# Antibody variants against a Methylobacterium DUF3572 protein

The target is a DUF3572 domain-containing protein from Methylobacterium: MKRKSQSFTRGKAPRGGIPGRAEAEALAGAVFGFVTGDPARLMRFMDHAGLSPASLREAAESPDLLVGLLDHVVSDEELLLACAEAIGEAPERITLAWRRLGPPEPESFGA

The starting antibody Fv, with VH and VL each numbered sequentially: VH: QVQLVQSGAEVKKPGASVKVSCKAFGYTFTKGAIHWVRQAPGQGLEWVGWIEIKYNHANYAQKFQGRVTMTRDTSISTAYMELSRLRSDDTAVYYCARSKVFLVYFDIWGQGTMVTVSS VL: DIQMTQSPSSVSASVGDRVTIACRASESINDFLNWYQQRPGKAPQLLIYAASTLQSGVPSRFSGSGSGTDFTLTINSLQPEDFATYYCQQGITSLTTFGGGTKLEIK

A model of the two together, with the target as the first chain:
Amino acid sequence: MKRKSQSFTRGKAPRGGIPGRAEAEALAGAVFGFVTGDPARLMRFMDHAGLSPASLREAAESPDLLVGLLDHVVSDEELLLACAEAIGEAPERITLAWRRLGPPEPESFGA
Amino acid sequence: QVQLVQSGAEVKKPGASVKVSCKAFGYTFTKGAIHWVRQAPGQGLEWVGWIEIKYNHANYAQKFQGRVTMTRDTSISTAYMELSRLRSDDTAVYYCARSKVFLVYFDIWGQGTMVTVSS
Amino acid sequence: DIQMTQSPSSVSASVGDRVTIACRASESINDFLNWYQQRPGKAPQLLIYAASTLQSGVPSRFSGSGSGTDFTLTINSLQPEDFATYYCQQGITSLTTFGGGTKLEIK
């Protein structure tokens, strides 16, 4: 979508503009694959989130865990840049996809 | 009763495609993942790929990249695996199995679908 | 990429025997190791997850141990229904892999 919520970001223009919901879901899926496809990345997420293998098993069916993983990536610039490179996307598109799918808390643009 | 029910056996010629279905019963289909595992006659288990149901994210074993597509239809709680450009060494029983999104162990398996590729 | 090596590839045993099957991962998988039983002509069934936790309904004669790279499935007092093929599987990543299997045959 063009300008409705887009005065928010002044970084590099994303390829293809602001993702629609289906595209945001595909981007989130690619991010998910990036983290869960590598043991070291998954273990770093667990460590950051204070999860043990046992507590991860208890939480593993929760949609909150998936949202938390996306938030982890978006909140860590080095990880975000690595993810963007790995999946062939601009980092800003990943951030926009996370905002589309996450809670409606638009603090990062002024709030 | 939690279960996965797969479509029936298929006989295909080399070069064709096959699409196997896996219908879920007795649990919230969007709260997990479906994996596909195949077993050639007399051989072990070989992982093909998986699909996370809620966000429609799929990943495949390197061996199958470019030939397999995994999809789902949440309105009928059904996952699909389509394998194209079939060859005789794709002859196998194809299983679907349920897992959690982050922890991969398969607590429920489908009954298996025999796919035979012969000329 | 994580390779799972099972040994032995087959074993002959008698009812009442104690049988041990080994599984080794090519790199550490913590305790994300699972065991499956497959009877001839049937789908696999989960026996053990998290290296040592028995799935609901699995008899206590089955046990699992290990962490890191080396894991063991033990069957105490083998029963006729235990003659099957056993697979280990690493679940630390979504790109999971299985061991080659161990066929347990009646002597």

All structures and changes in binding described here are computer predictions, not laboratory measurements.

1. The first variant changes VL glutamate 27 to aspartate in CDR-L1, where the glutamate only grazes the target's Pro39. Computed binding stays about level, so the starting design remains the running best. The shorter aspartate has no steady partner, and VH His57 loses a hydrogen bond to the backbone of target Gly29. Neither contact seems to count for much.

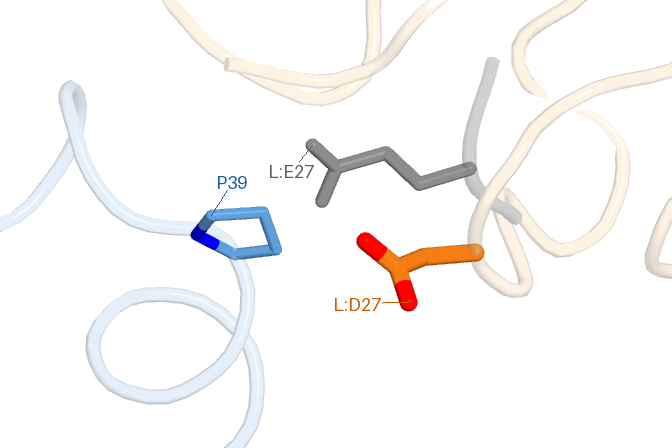
VL glutamate 27 (gray) to aspartate (orange), with target Pro39 in blue. Here and below, any dashes link polar atoms that lie close in one sampled model; the description keeps to bonds found in a majority of the models.

2. VL aspartate 31 to tryptophan replaces a CDR-L1 residue that forms a salt bridge with target Arg57. The modelled interaction gets weaker, and the aspartate stays. The variant cannot be placed on the target with confidence, so its contacts are unknown, but losing the negative charge opposite the arginine is a plausible cause.

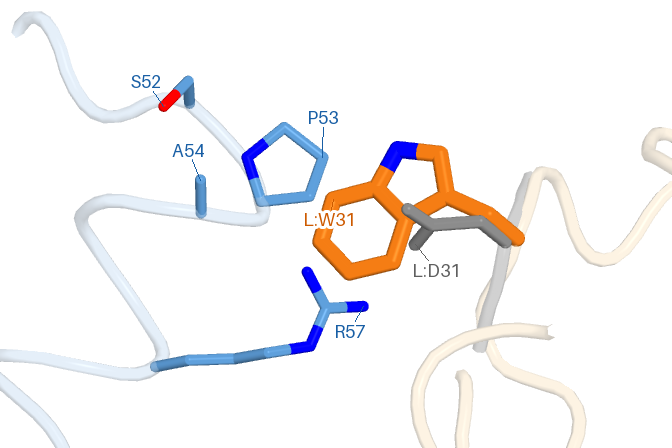
VL aspartate 31 to tryptophan, laid onto the earlier design's pose, with target Ser52, Pro53, Ala54 and Arg57.

3. Next door, VL phenylalanine 32 to isoleucine removes a ring that rests on target Pro53. Computed binding goes down, and the substitution is dropped. No reliable pose emerges here either. Aromatic rings stack well against proline, and a branched isoleucine probably cannot offer the same flat surface.

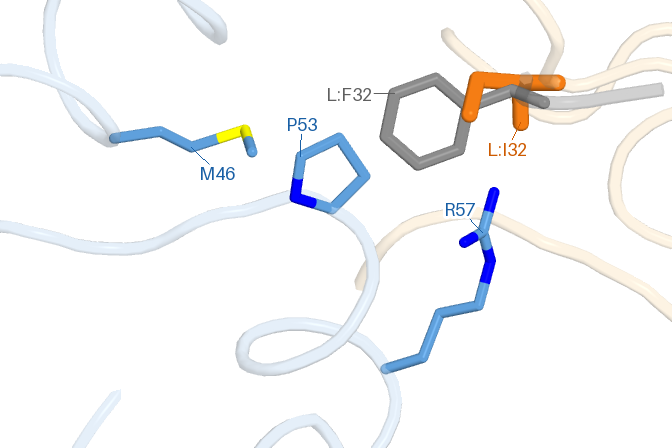
VL phenylalanine 32 to isoleucine, with target Met46, Pro53 and Arg57.

4. In CDR-H3, VH phenylalanine 102 to valine shrinks a side chain nestled among the target's Phe32, Thr36, Leu56, Leu65, Leu66 and Leu69. Predicted affinity hardly moves, and the running best stands. Valine gives up Leu66 and Leu69 but keeps the rest and adds target Ala60. Elsewhere, VH Lys100 gains a salt bridge with target Glu61, while VH His57 loses its hydrogen bond to target Gly29. The gains and losses may roughly cancel.

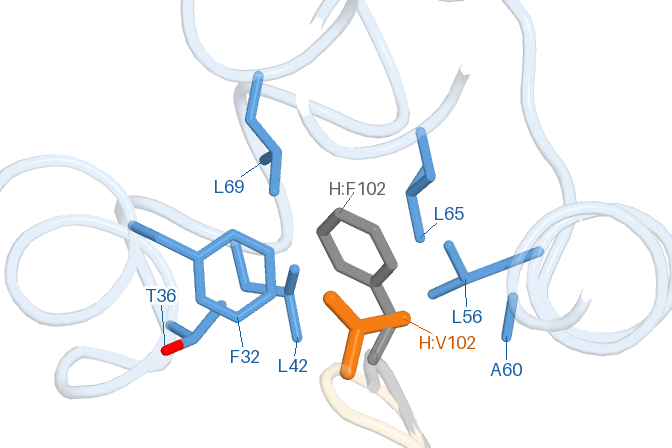
VH phenylalanine 102 to valine, with target residues including Phe32, Thr36, Leu56, Ala60 and Leu65.

5. VH phenylalanine 102 to leucine alters the same residue in its largely hydrophobic patch. The modelled interaction is about as strong as before, and phenylalanine is retained. Leucine touches target Phe32, Thr36, Leu56 and Leu65, as both valine and phenylalanine do. Covering this shared core with a nonpolar side chain appears to be enough.

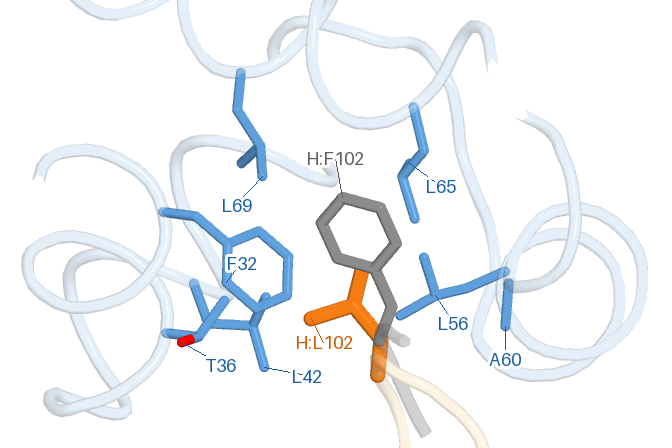
VH phenylalanine 102 to leucine, with target residues including Phe32, Thr36, Leu56, Leu65 and Leu69.

6. VH tyrosine 55 to aspartate changes a CDR-H2 residue lying against target Glu25 and Leu66. The substitution is expected to reduce affinity and is not kept. The pose is too uncertain to read, but aspartate would bring a negative charge near the glutamate and offer little to the leucine, either of which could explain the drop.

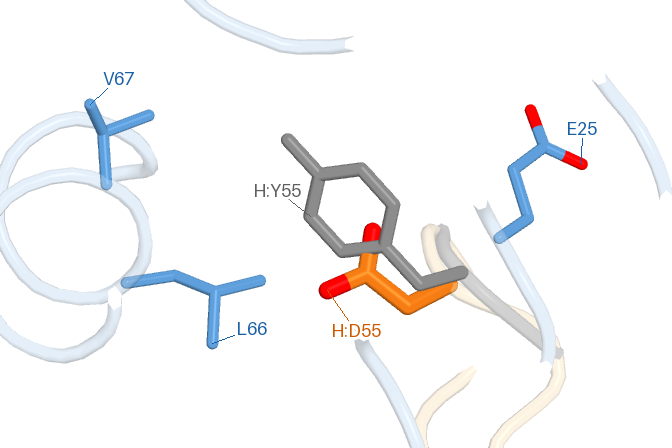
VH tyrosine 55 to aspartate, laid onto the earlier design's pose, with target Glu25, Leu66 and Val67.

7. Back in CDR-H3, VH valine 104 to phenylalanine enlarges a residue that makes no consistent contact with the target. Computed binding goes up sharply, and this variant becomes the running best. The ring settles against target Phe32 and Thr36. It likely spans a gap that valine is too short to cross, burying more of the helix surface.

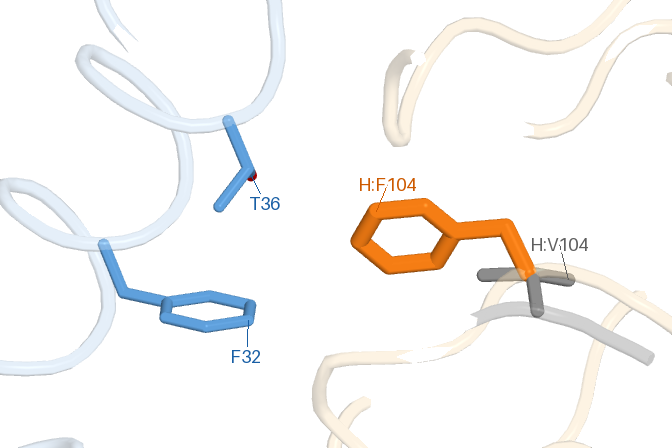
VH valine 104 to phenylalanine, with target Phe32 and Thr36.

8. With VH Phe104 in place, VH tryptophan 50 to valine removes a large CDR-H2 ring that also leans on target Phe32. Computed binding is essentially unchanged, and the running best keeps its tryptophan. Valine makes no lasting contact, but VH Glu52 now meets target Phe32, and VL Phe32 reaches target Leu56. Other residues seem able to cover for the missing ring.

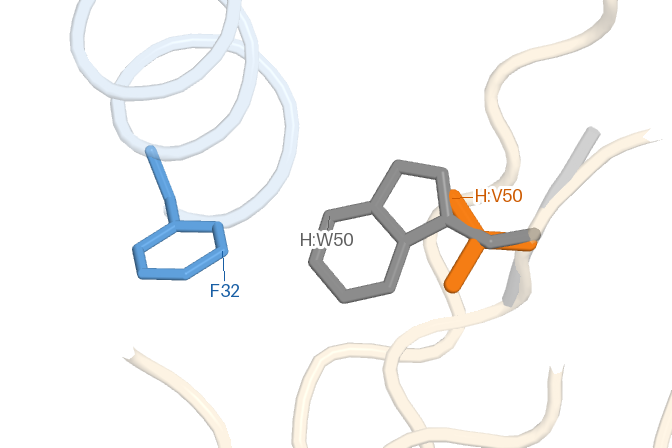
VH tryptophan 50 to valine, with target Phe32.

9. VL asparagine 30 to leucine replaces a polar CDR-L1 residue that, in the running best, only brushes target Pro53. The modelled interaction gets stronger, and the leucine is carried forward. It sits against target Met43 and Pro53, while contact with target Leu56 passes from VH Leu103 to VL Phe32. Leucine is close to asparagine in size, so the benefit probably comes from matching nonpolar neighbors with a nonpolar side chain.

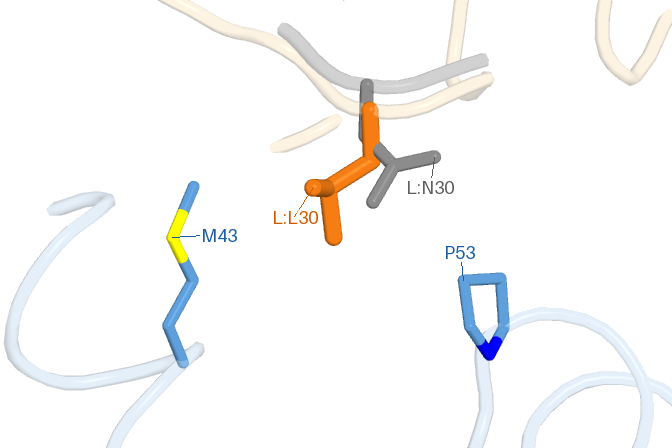
VL asparagine 30 to leucine, with target Met43 and Pro53.

10. VH leucine 103 to phenylalanine puts a ring at a CDR-H3 position now touching target Arg57 and Ala60. Computed binding goes down steeply, so leucine stays. The ring keeps those partners and adds target Leu56, but packing is lost between VH Lys100 and target Glu61, VL Phe32 and target Leu56, and VL Ser94 and target Thr36. The extra bulk may wedge neighboring loops away from the surface.

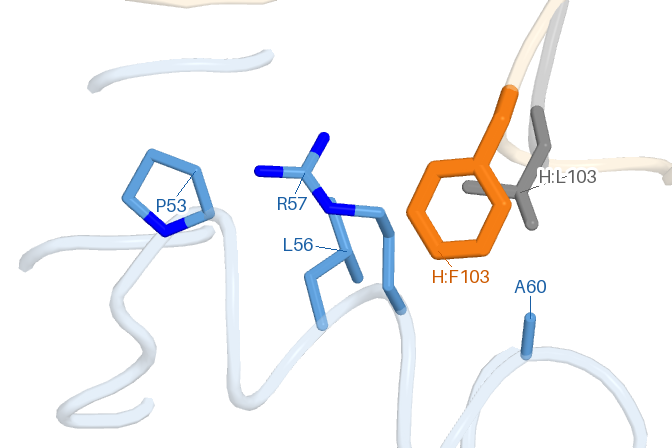
VH leucine 103 to phenylalanine, with target Pro53, Leu56, Arg57 and Ala60.

11. In CDR-L3, VL leucine 95 to tyrosine changes a residue that rests on target Gly37. This is expected to reduce affinity, and the running best is unchanged. Tyrosine still touches Gly37, but VL Ser94 loses a hydrogen bond and its packing with target Thr36, and VH Phe104 comes off target Phe32. The larger side chain seems to disturb its neighbors without finding a new partner.

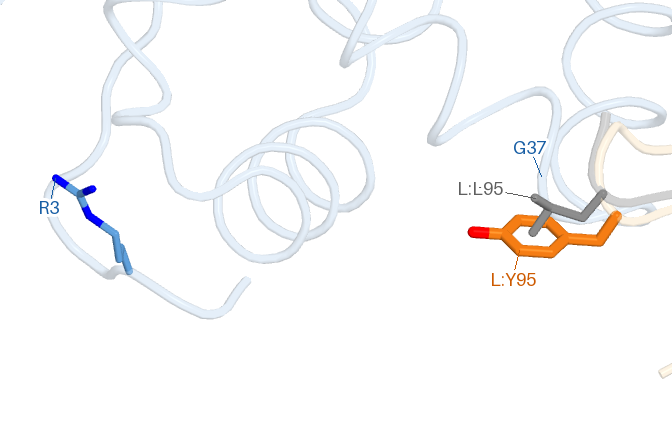
VL leucine 95 to tyrosine, with target Arg3 and Gly37.

12. VH phenylalanine 104 to glutamine trades the ring lying on target Phe32 and Thr36 for a flexible amide. The modelled interaction gets weaker, and phenylalanine is retained. Like valine before it, glutamine finds no steady hold, and VL Ser94 no longer packs against target Thr36. Together, the variants here suggest that the site calls for both reach and a broad nonpolar face.

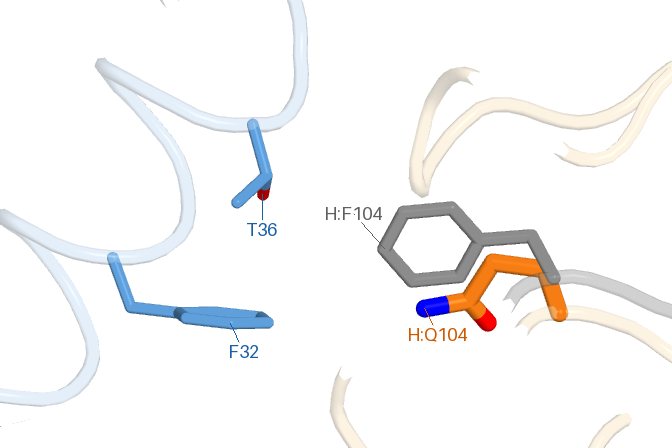
VH phenylalanine 104 to glutamine, with target Phe32 and Thr36.

13. VH histidine 57 to tyrosine exchanges one ring for another where CDR-H2 lies over target Gly29 and Ala30. Predicted affinity is much the same, so histidine stays. Tyrosine covers the same residues and extends to target Gly33. These small residues form a flat stretch of helix that presumably accepts either ring about equally.

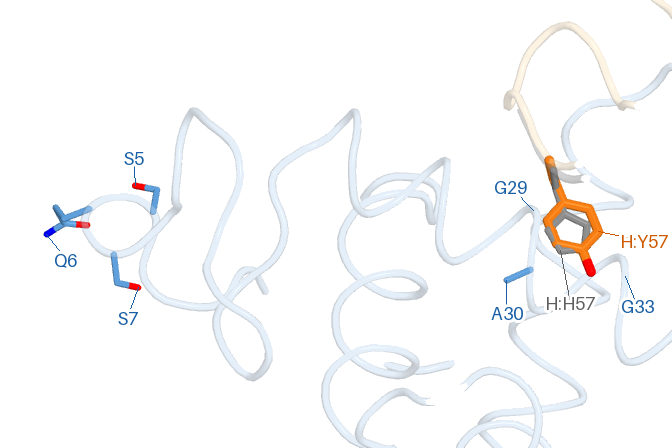
VH histidine 57 to tyrosine, with target residues including Gly29, Ala30 and Gly33.

14. VL isoleucine 92 to phenylalanine alters a CDR-L3 residue whose partner in the running best is target Pro39. Computed binding goes up, making this the new running best. The ring contacts target Pro39, Leu42 and Met43, and probably fills this hydrophobic patch more completely. Other shifts may contribute: VL Leu30 reaches target Met46, VH Phe102 meets target Ala60, and VL Ser94 gains a hydrogen bond to the backbone of target Gly37. Meanwhile, VH Phe104 loses touch with target Thr36, as does VL Thr93 with target Asp38.

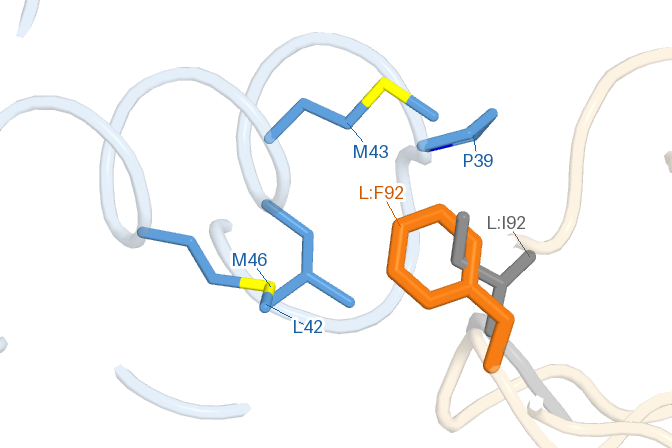
VL isoleucine 92 to phenylalanine, with target Pro39, Leu42, Met43 and Met46.

15. VL phenylalanine 32 to tyrosine adds a hydroxyl to a ring now set against target Pro53, Leu56 and Arg57. The modelled interaction gets much weaker, and the substitution is dropped. Tyrosine keeps Pro53 and Arg57 and forms a hydrogen bond to the proline's backbone, but it loses Leu56, and VH Val101 parts from target Phe32. Accommodating the hydroxyl may pull the ring out of its hydrophobic seat, at a cost the new bond does not repay.

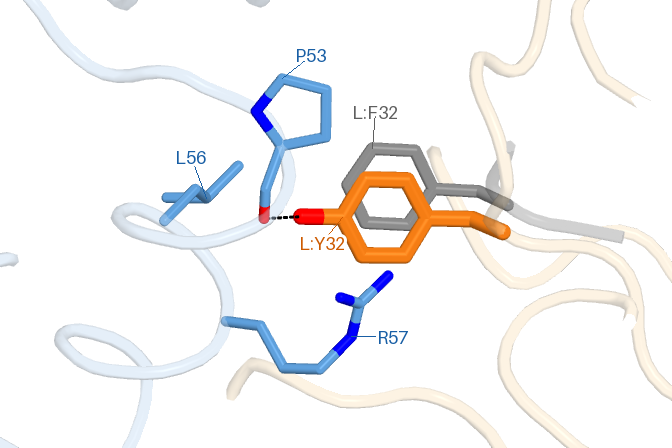
VL phenylalanine 32 to tyrosine, with target Pro53, Leu56 and Arg57.

The best design overall is variant 14, which combines VH valine 104 to phenylalanine, VL asparagine 30 to leucine and VL isoleucine 92 to phenylalanine. Its computed binding is far stronger than that of the starting design.

Its sequence is: VH: QVQLVQSGAEVKKPGASVKVSCKAFGYTFTKGAIHWVRQAPGQGLEWVGWIEIKYNHANYAQKFQGRVTMTRDTSISTAYMELSRLRSDDTAVYYCARSKVFLFYFDIWGQGTMVTVSS VL: DIQMTQSPSSVSASVGDRVTIACRASESILDFLNWYQQRPGKAPQLLIYAASTLQSGVPSRFSGSGSGTDFTLTINSLQPEDFATYYCQQGFTSLTTFGGGTKLEIK

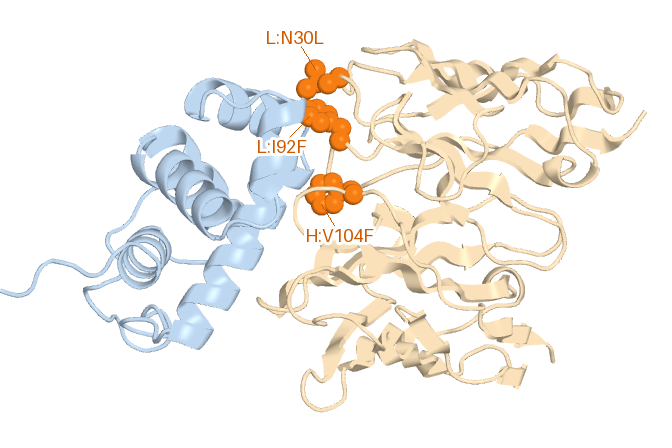
The final complex, with the target in pale blue, the antibody in pale orange and the side chains that differ from the start as orange spheres.

Against this target, the predictions favor nonpolar side chains that reach hydrophobic patches on its helices. They prefer phenylalanine at VH 104 against target Phe32, leucine at VL 30 against target Met43, Met46 and Pro53, and phenylalanine at VL 92 against target Pro39, Leu42 and Met43. They also favor keeping VL Asp31 opposite target Arg57, VH Tyr55 beside target Glu25 and Leu66, and the plain ring of VL Phe32 on target Pro53 and Leu56. VL Ser94 supplies hydrogen bonds to target Thr36 and Gly37, though no variant tests it directly.

There is more freedom at VH 102, which makes broad contact yet accepts leucine or valine with little predicted change. The substitutions tried at VH 50, VH 57 and VL 27 are similarly neutral.

The predictions argue against swapping the leucines at VH 103 and VL 95 for larger rings, putting a polar side chain in place of the ring at VH 55 or VH 104, and replacing VL Phe32 with either isoleucine or tyrosine. They favor added bulk where it reaches uncovered nonpolar surface, and disfavor it where it appears to displace neighbors that already fit.